Client: The target is a toxin from Pseudidiomarina: MLSYKFTSQALADLIEIREYSQSHWGSKQSDTYSQQIETALHLLSEFPDLGRVYSELDNSFRGYSVSSQIIFYRVNKNILVVHGILHQRMLPHRILTDSKENK

The starting nanobody is: EVQLVESGGGLVKPGGSLRLSCAASGFTISGYLMAWFRQAPGKEREFVSAISDGGYPLYVDSVKGRFTISRDNAKNSLYLQMNSLRAEDTAVYYCAAIHIDPLSGSHPTYWGQGTLVTVSS

Co-folded model of the target and the binder:
Amino acid sequence: MLSYKFTSQALADLIEIREYSQSHWGSKQSDTYSQQIETALHLLSEFPDLGRVYSELDNSFRGYSVSSQIIFYRVNKNILVVHGILHQRMLPHRILTDSKENK
Amino acid sequence: EVQLVESGGGLVKPGGSLRLSCAASGFTISGYLMAWFRQAPGKEREFVSAISDGGYPLYVDSVKGRFTISRDNAKNSLYLQMNSLRAEDTAVYYCAAIHIDPLSGSHPTYWGQGTLVTVSS
Repeated sequence: MLSYKFTSQALADLIEIREYSQSHWGSKQSDTYSQQIETALHLLSEFPDLGRVYSELDNSFRGYSVSSQIIFYRVNKNILVVHGILHQRMLPHRILTDSKENK
Repeated sequence: EVQLVESGGGLVKPGGSLRLSCAASGFTISGYLMAWFRQAPGKEREFVSAISDGGYPLYVDSVKGRFTISRDNAKNSLYLQMNSLRAEDTAVYYCAAIHIDPLSGSHPTYWGQGTLVTVSS
């Protein structure tokens, strides 16, 4: 089983999802989403190949769907690194800092 | 001595239902992420569903609304209620216990030997 960690952007994504869910559907739904994301991360830490490859980002990136969200991650030196958590309708290249840096 | 034993598989017609059980022995399932995987002939093993120790389920999209995962820690057991079965659900179904360790460890994932589900006319 791999360890997992969040980039600063991925942690910000998680906080935003929690705040949005809490303000629109209340604390129980927000906690349910948080628990589902944590459950998915535990699953991916054991089976990192469950997410599909997102070659449009980079062949090292994978995405795993949880409800309406996609967890974007890759494995570095036996650590599962979460790079972003985006709504499934968002274009995945926007979670990377490349579009902001290439402005 | 650690064992996961699946049961409840069989032959069922499309639209039918089956309930799979997985009994754990040699350890307690408390503190484990419990999961069902399946493997159709000639295909790679695929994730079906998981349930956290706190009871929060995950499902692959193809089974949402048809399958319900549950666990009973007091009976040391995991269940999968499978409704509206389709031919593509035909597979060997495997129970897995995934140790939740915040420091990551060499704790192995335990696997059952599987139970066959055949959905056919």

Where does it sit?

Consultant: It covers a mostly helical stretch of the target, from Thr32 to Glu46, and the loop residues Phe47 and Leu50 beyond it. Every structure and binding outcome here is a computer prediction rather than a measurement. Numbering is sequential along each chain, with no antibody scheme.

Client: What does I100L+S106A do?

Consultant: It is predicted to weaken binding greatly. In the binder's CDR3, Ile100 rests against target His42, while Ser106 has no lasting contact. The mutant cannot be placed reliably, so the cause is unclear.

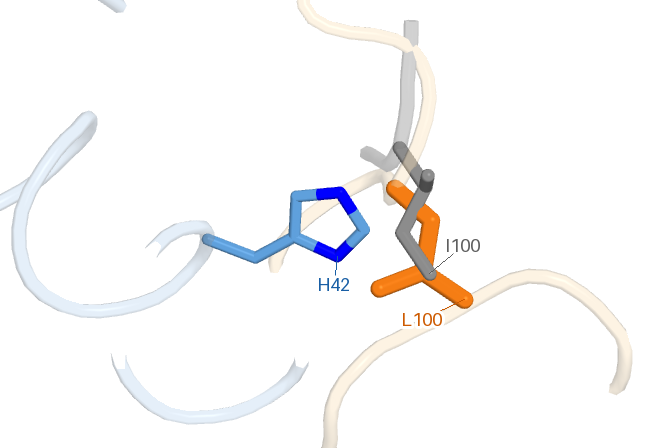
I100L beside target His42, with the old side chain gray, the new one orange and target residues blue. Only one of the repeated predictions is pictured each time, with dashes for its possible hydrogen bonds; only those that persist from model to model count as bonds in the text.

Client: And M34L+P57T+I100L?

Consultant: Predicted affinity is much lower. Binder Met34 has no steady partner, and Pro57 only grazes target Gln36. Both mutants so far alter the residue against target His42 and lack a dependable pose, but neither isolates I100L.

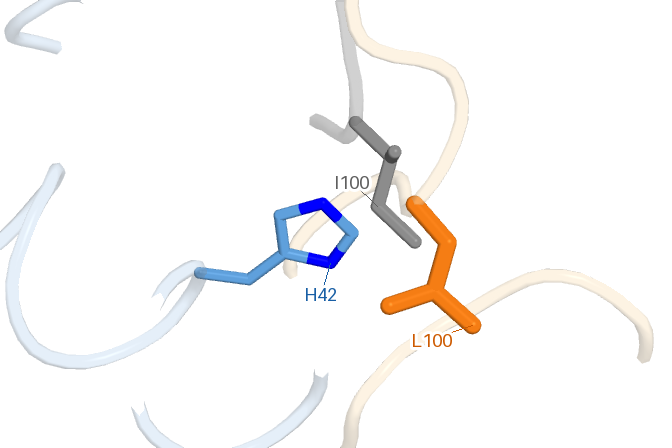
I100L with target His42.

Client: What about L33F+I98S+G105K?

Consultant: Predicted binding is far weaker, with no reliable pose. Binder Leu33 in CDR1 lies against target His42 and Leu43, and Ile98 in CDR3 against target Glu46 and Phe47. Crowding the first spot or stripping hydrophobic cover from the second could explain it.

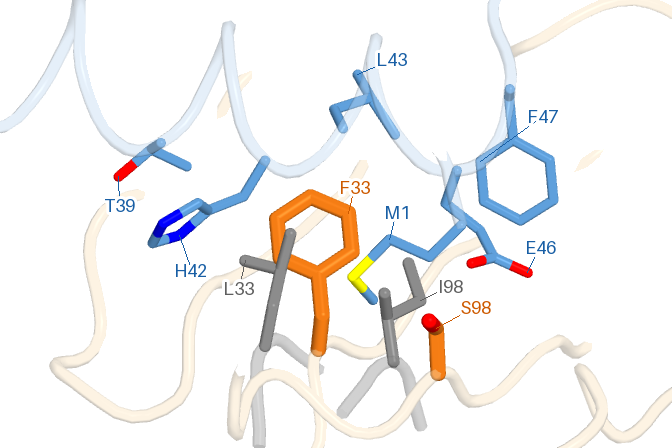
L33F+I98S near target His42, Leu43, Glu46 and Phe47.

Client: How does L33E+G54K+P57A fare?

Consultant: It is predicted to strengthen binding and becomes the parent sequence. Binder Glu33 meets target Thr39, where leucine meets His42 and Leu43. In CDR2, Lys54 gains a light touch on target Gln35, and Ala57 grazes target Gln36 as proline does. Polar side chains may suit this polar stretch, though no single substitution can be credited.

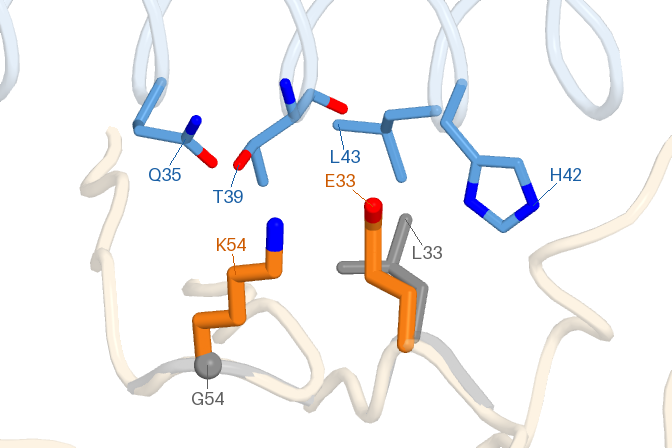
L33E+G54K with target Gln35, Thr39, His42 and Leu43.

Client: What happens with Y56N+I98L+I100H?

Consultant: It is predicted to destabilize the complex severely. Binder Tyr56 in CDR2 lies across target Thr32 and Gln35, which the smaller asparagine probably cannot cover. Reshaping binder Ile98 may also disturb its fit on target Phe47, but the mutant's placement is uncertain.

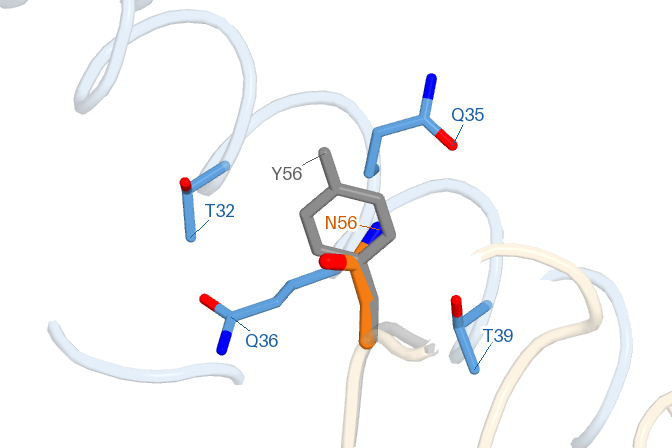
Y56N overlaid on the parent pose, near target Thr32 and Gln35.

Client: And L58I+I100L+D101S?

Consultant: Predicted affinity is higher, making this the parent sequence. Binder Ile58 in CDR2 keeps leucine's contacts with target Gln36, Thr39 and Ala40 and adds Val66, so its different branching may fit better. Binder Leu100 only brushes target His42, like isoleucine in the previous parent, and position 101 still has no steady contact. I100L is evidently tolerable in this setting.

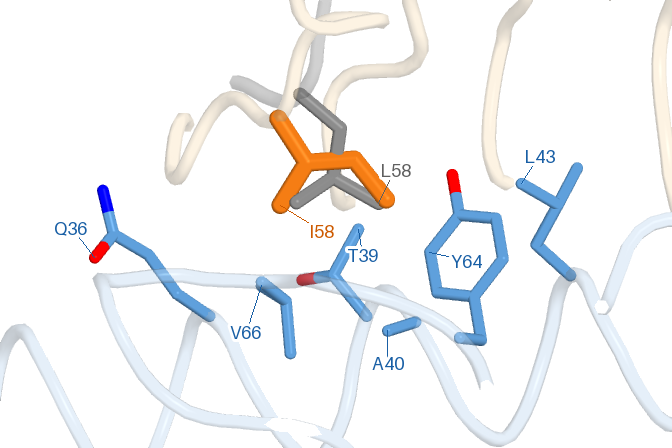
L58I among target Gln36, Thr39, Ala40 and Val66.

Client: What does E33D+A57R+I98E give?

Consultant: Much weaker predicted binding, and no trustworthy pose. Glutamate at binder position 98 would put a negative charge beside target Glu46 and Phe47, replacing hydrophobic packing. The shorter binder Asp33 might also fail to reach target Thr39.

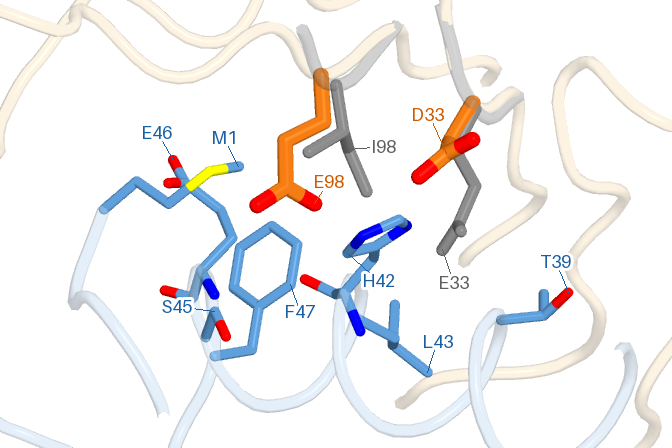
E33D+I98E overlaid on the parent pose, near target Thr39, Glu46 and Phe47.

Client: How about Y56L+P102N?

Consultant: Predicted affinity falls sharply. In the parent sequence, Tyr56 covers target Thr32 and Gln35, and Pro102 in CDR3 leans on target Met1. The new contacts are unresolved, but losing the flat aromatic ring or the rigid proline could matter.

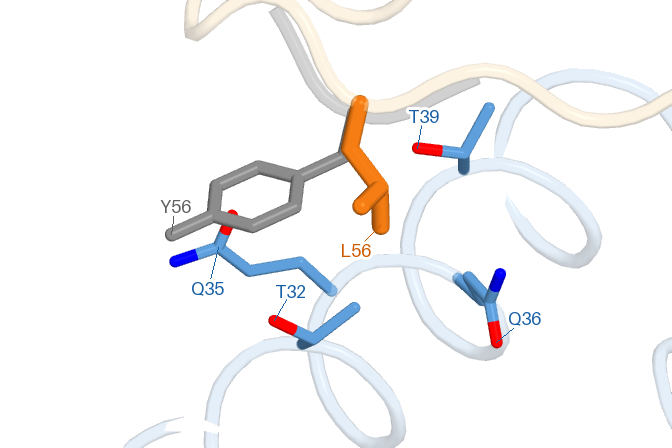
Y56L beside target Thr32 and Gln35.

Client: And E33Q+I58D+P102W?

Consultant: This mutant is predicted to bind far more weakly and has no clear placement. Binder Asp58 would bring a charge to target Ala40 and Val66, which is probably costly. The binder also loses a charge beside target Thr39 and gains bulk beside target Met1.

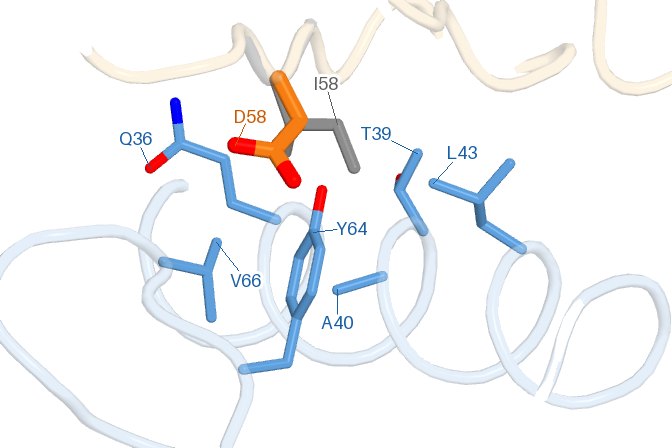
I58D overlaid on the parent pose, near target Thr39, Ala40 and Val66.

Client: What comes of S52F+Y56F+I58F?

Consultant: It is predicted to destabilize the complex greatly. Binder Ser52 and Ile58, both in CDR2, already sit against target Thr39, so two added rings may crowd the helix. Binder Tyr56 loses its hydroxyl too. With no reliable pose, these effects cannot be separated.

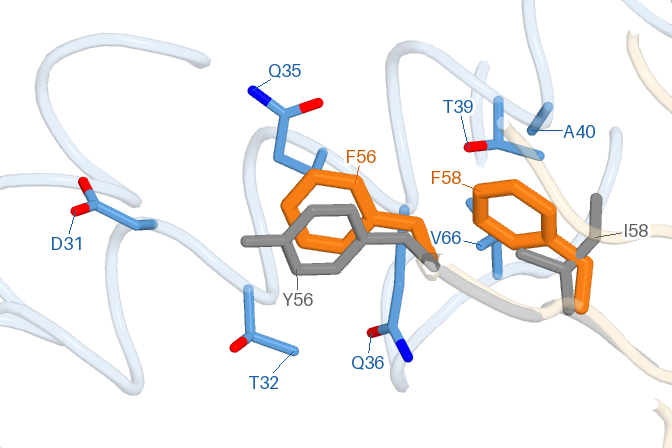
Y56F+I58F overlaid on the parent pose, near target Thr32, Gln35, Ala40 and Val66.

Client: What about E33I+A57T+H99P?

Consultant: Predicted binding is much weaker. In the parent sequence, Glu33 contacts target Thr39, the Ala57 backbone hydrogen-bonds to target Gln36, and His99 in CDR3 skims target Met1. The mutant's contacts are unknown, though losing the glutamate's polar tip is one possible cause.

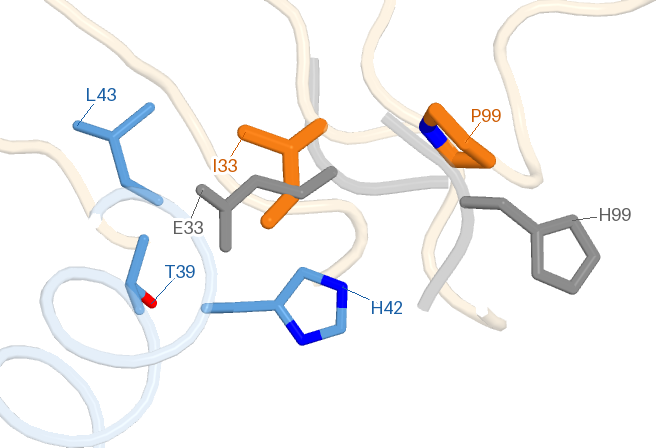
E33I+H99P with target Thr39, His42 and Leu43.

Client: And E33I+P102R+H107S?

Consultant: Predicted affinity is far lower, with no settled pose. Binder His107 has no regular partner, so suspicion falls on replacing Glu33, next to target Thr39, or Pro102, next to target Met1.

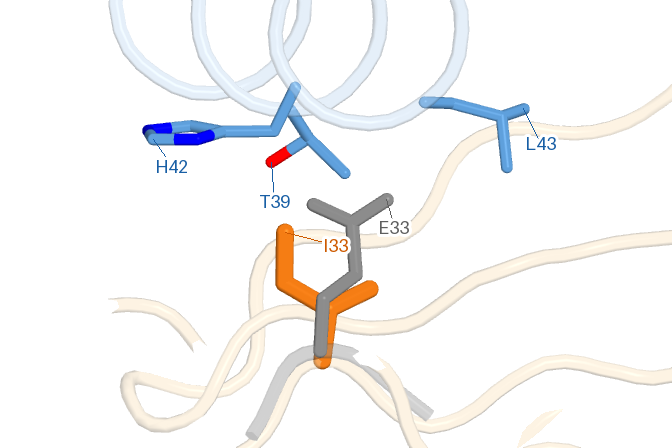
E33I beside target Thr39, His42 and Leu43.

Client: How does K54N+Y56N do?

Consultant: It is predicted to weaken binding substantially. Binder Lys54 hardly reaches target Gln35, whereas Tyr56 rests on both that residue and target Thr32. The lost ring is the likelier cause, although the mutant cannot be positioned with confidence.

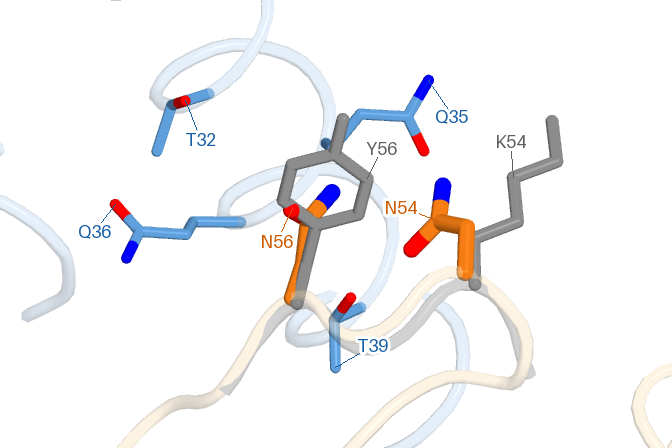
K54N+Y56N overlaid on the parent pose, near target Thr32 and Gln35.

Client: What of Y56Q+I98M+P102V?

Consultant: Predicted binding drops steeply, and the pose is undetermined. This alters the binder's packing on target Thr32 and Gln35, on Glu46 and Phe47, and on Met1. Flexible glutamine and methionine may be poor replacements for the firmer shapes of tyrosine and isoleucine.

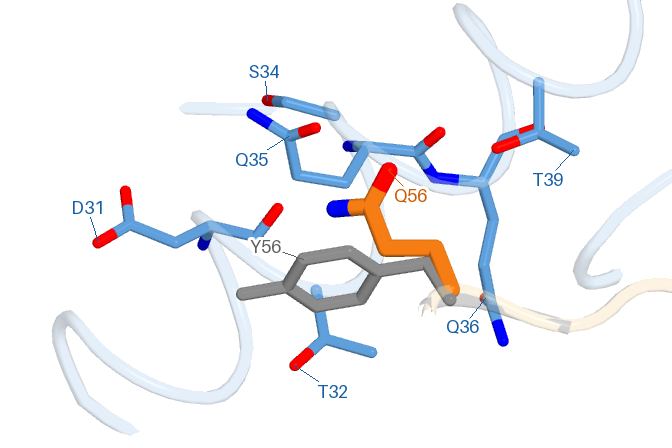
Y56Q overlaid on the parent pose, near target Thr32 and Gln35.

Client: And E33L+I51L+Y56R?

Consultant: It is predicted to destabilize the complex badly, leaving no credible placement. Binder Ile51 makes no steady target contact, and Leu33 is compatible with the starting pose. That suggests, without proving, that arginine cannot stand in for tyrosine on target Thr32 and Gln35.

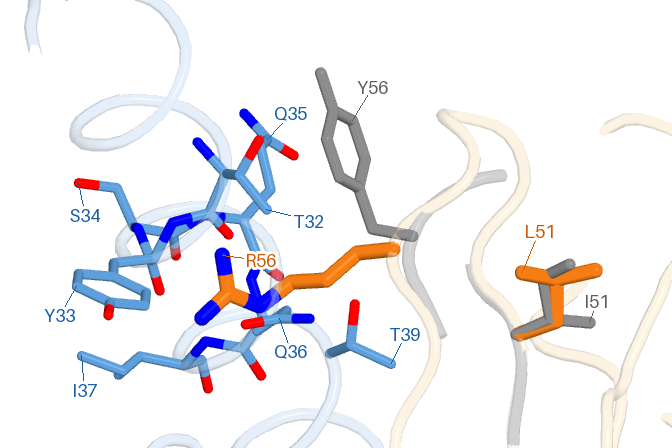
I51L+Y56R overlaid on the parent pose, near target Thr32, Gln35 and Gln36.

Client: What does H99P+P108G do?

Consultant: Predicted binding is stronger, and this becomes the parent sequence. Binder Pro99 trades histidine's glancing contact with target Met1 for a backbone hydrogen bond to target His42, while Gly108 newly brushes target Glu46. The binder's Leu100 backbone and Glu33 now also hydrogen-bond to target His42, and Glu33 to the backbone of target Leu43. Moving a proline may reshape CDR3 to allow this network. The loss with E33I+A57T+H99P may therefore reflect its other substitutions, or a need for Gly108.

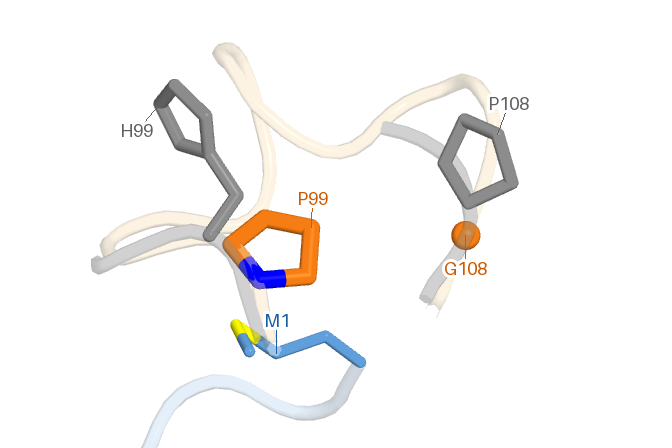
H99P+P108G with target Met1.

Client: How about E33I+L100H?

Consultant: Predicted affinity is much lower, and no dependable pose emerges. Isoleucine's side chain cannot make the hydrogen bonds that binder Glu33 forms with target His42 and Leu43. Binder His100 could in principle keep the backbone bond to target His42, but might shift the loop.

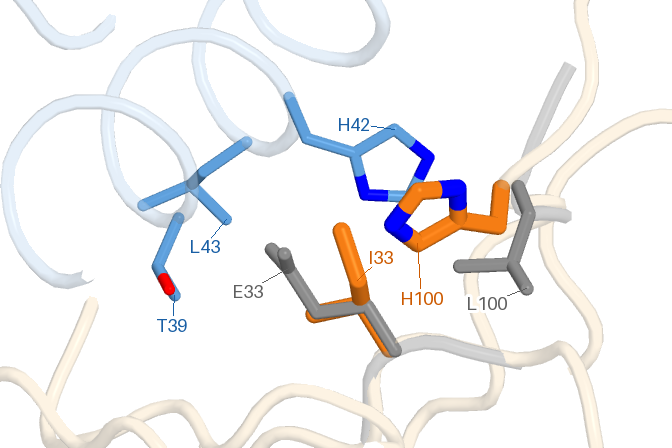
E33I+L100H overlaid on the parent pose, near target Thr39, His42 and Leu43.

Client: And S52F+Y56R?

Consultant: It is predicted to weaken binding severely. The new contacts are uncertain, but phenylalanine may be too large where binder Ser52 meets target Thr39, and arginine removes the ring lying on target Thr32 and Gln35.

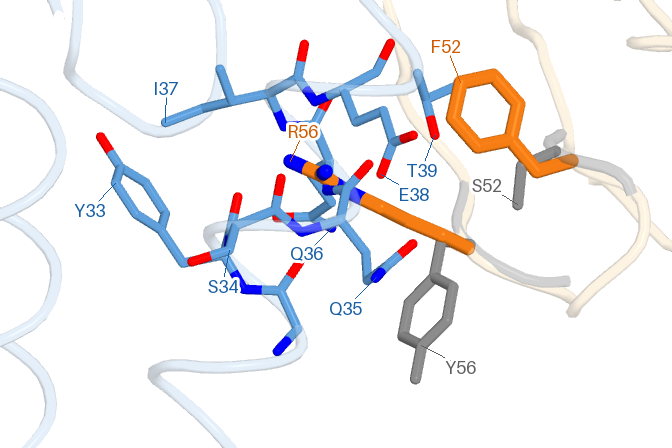
S52F+Y56R overlaid on the parent pose, near target Thr32, Gln35 and Thr39.

Client: Which design comes out best?

Consultant: The one combining L33E+G54K+P57A, L58I+I100L+D101S and H99P+P108G. Its predicted binding is far stronger than the starting nanobody's, with moderate confidence in the modelled interface.

Its sequence is: EVQLVESGGGLVKPGGSLRLSCAASGFTISGYEMAWFRQAPGKEREFVSAISDKGYAIYVDSVKGRFTISRDNAKNSLYLQMNSLRAEDTAVYYCAAIPLSPLSGSHGTYWGQGTLVTVSS

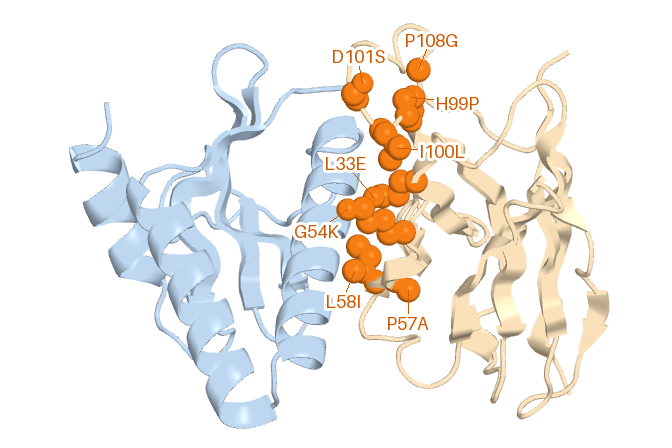
The final complex, with the target pale blue, the binder pale orange and side chains that differ from the start as orange spheres.

Client: So what does this target want from a binder?

Consultant: The predictions favor a polar center with close packing on either side. At the center, target His42 takes hydrogen bonds from binder Glu33 and the backbone of Pro99 and Leu100, in a loop that also carries Gly108.

On one side, CDR2 offers aromatic Tyr56 to target Thr32 and Gln35, small Ser52 to target Thr39, and branched, hydrophobic Ile58 to target Gln36, Thr39 and Ala40. Binder Ala57 adds a backbone bond to target Gln36.

On the other, the binder's hydrophobic Ile98, Phe37 and Trp111 gather around target Phe47, while the binder's own Phe47 covers target Leu43 and Leu50. Binder Thr109 hydrogen-bonds to target Glu46, and Pro102 rests on target Met1. The three framework aromatics and Thr109 are never varied, so their roles rest on modelled contacts alone.

The predictions disfavor binders that replace Glu33, Tyr56, Ile98 or Pro102, put acids at 58 or 98, or add bulky rings at 52 or 58. Every mutant carries several substitutions, so each of these preferences is an inference from combinations.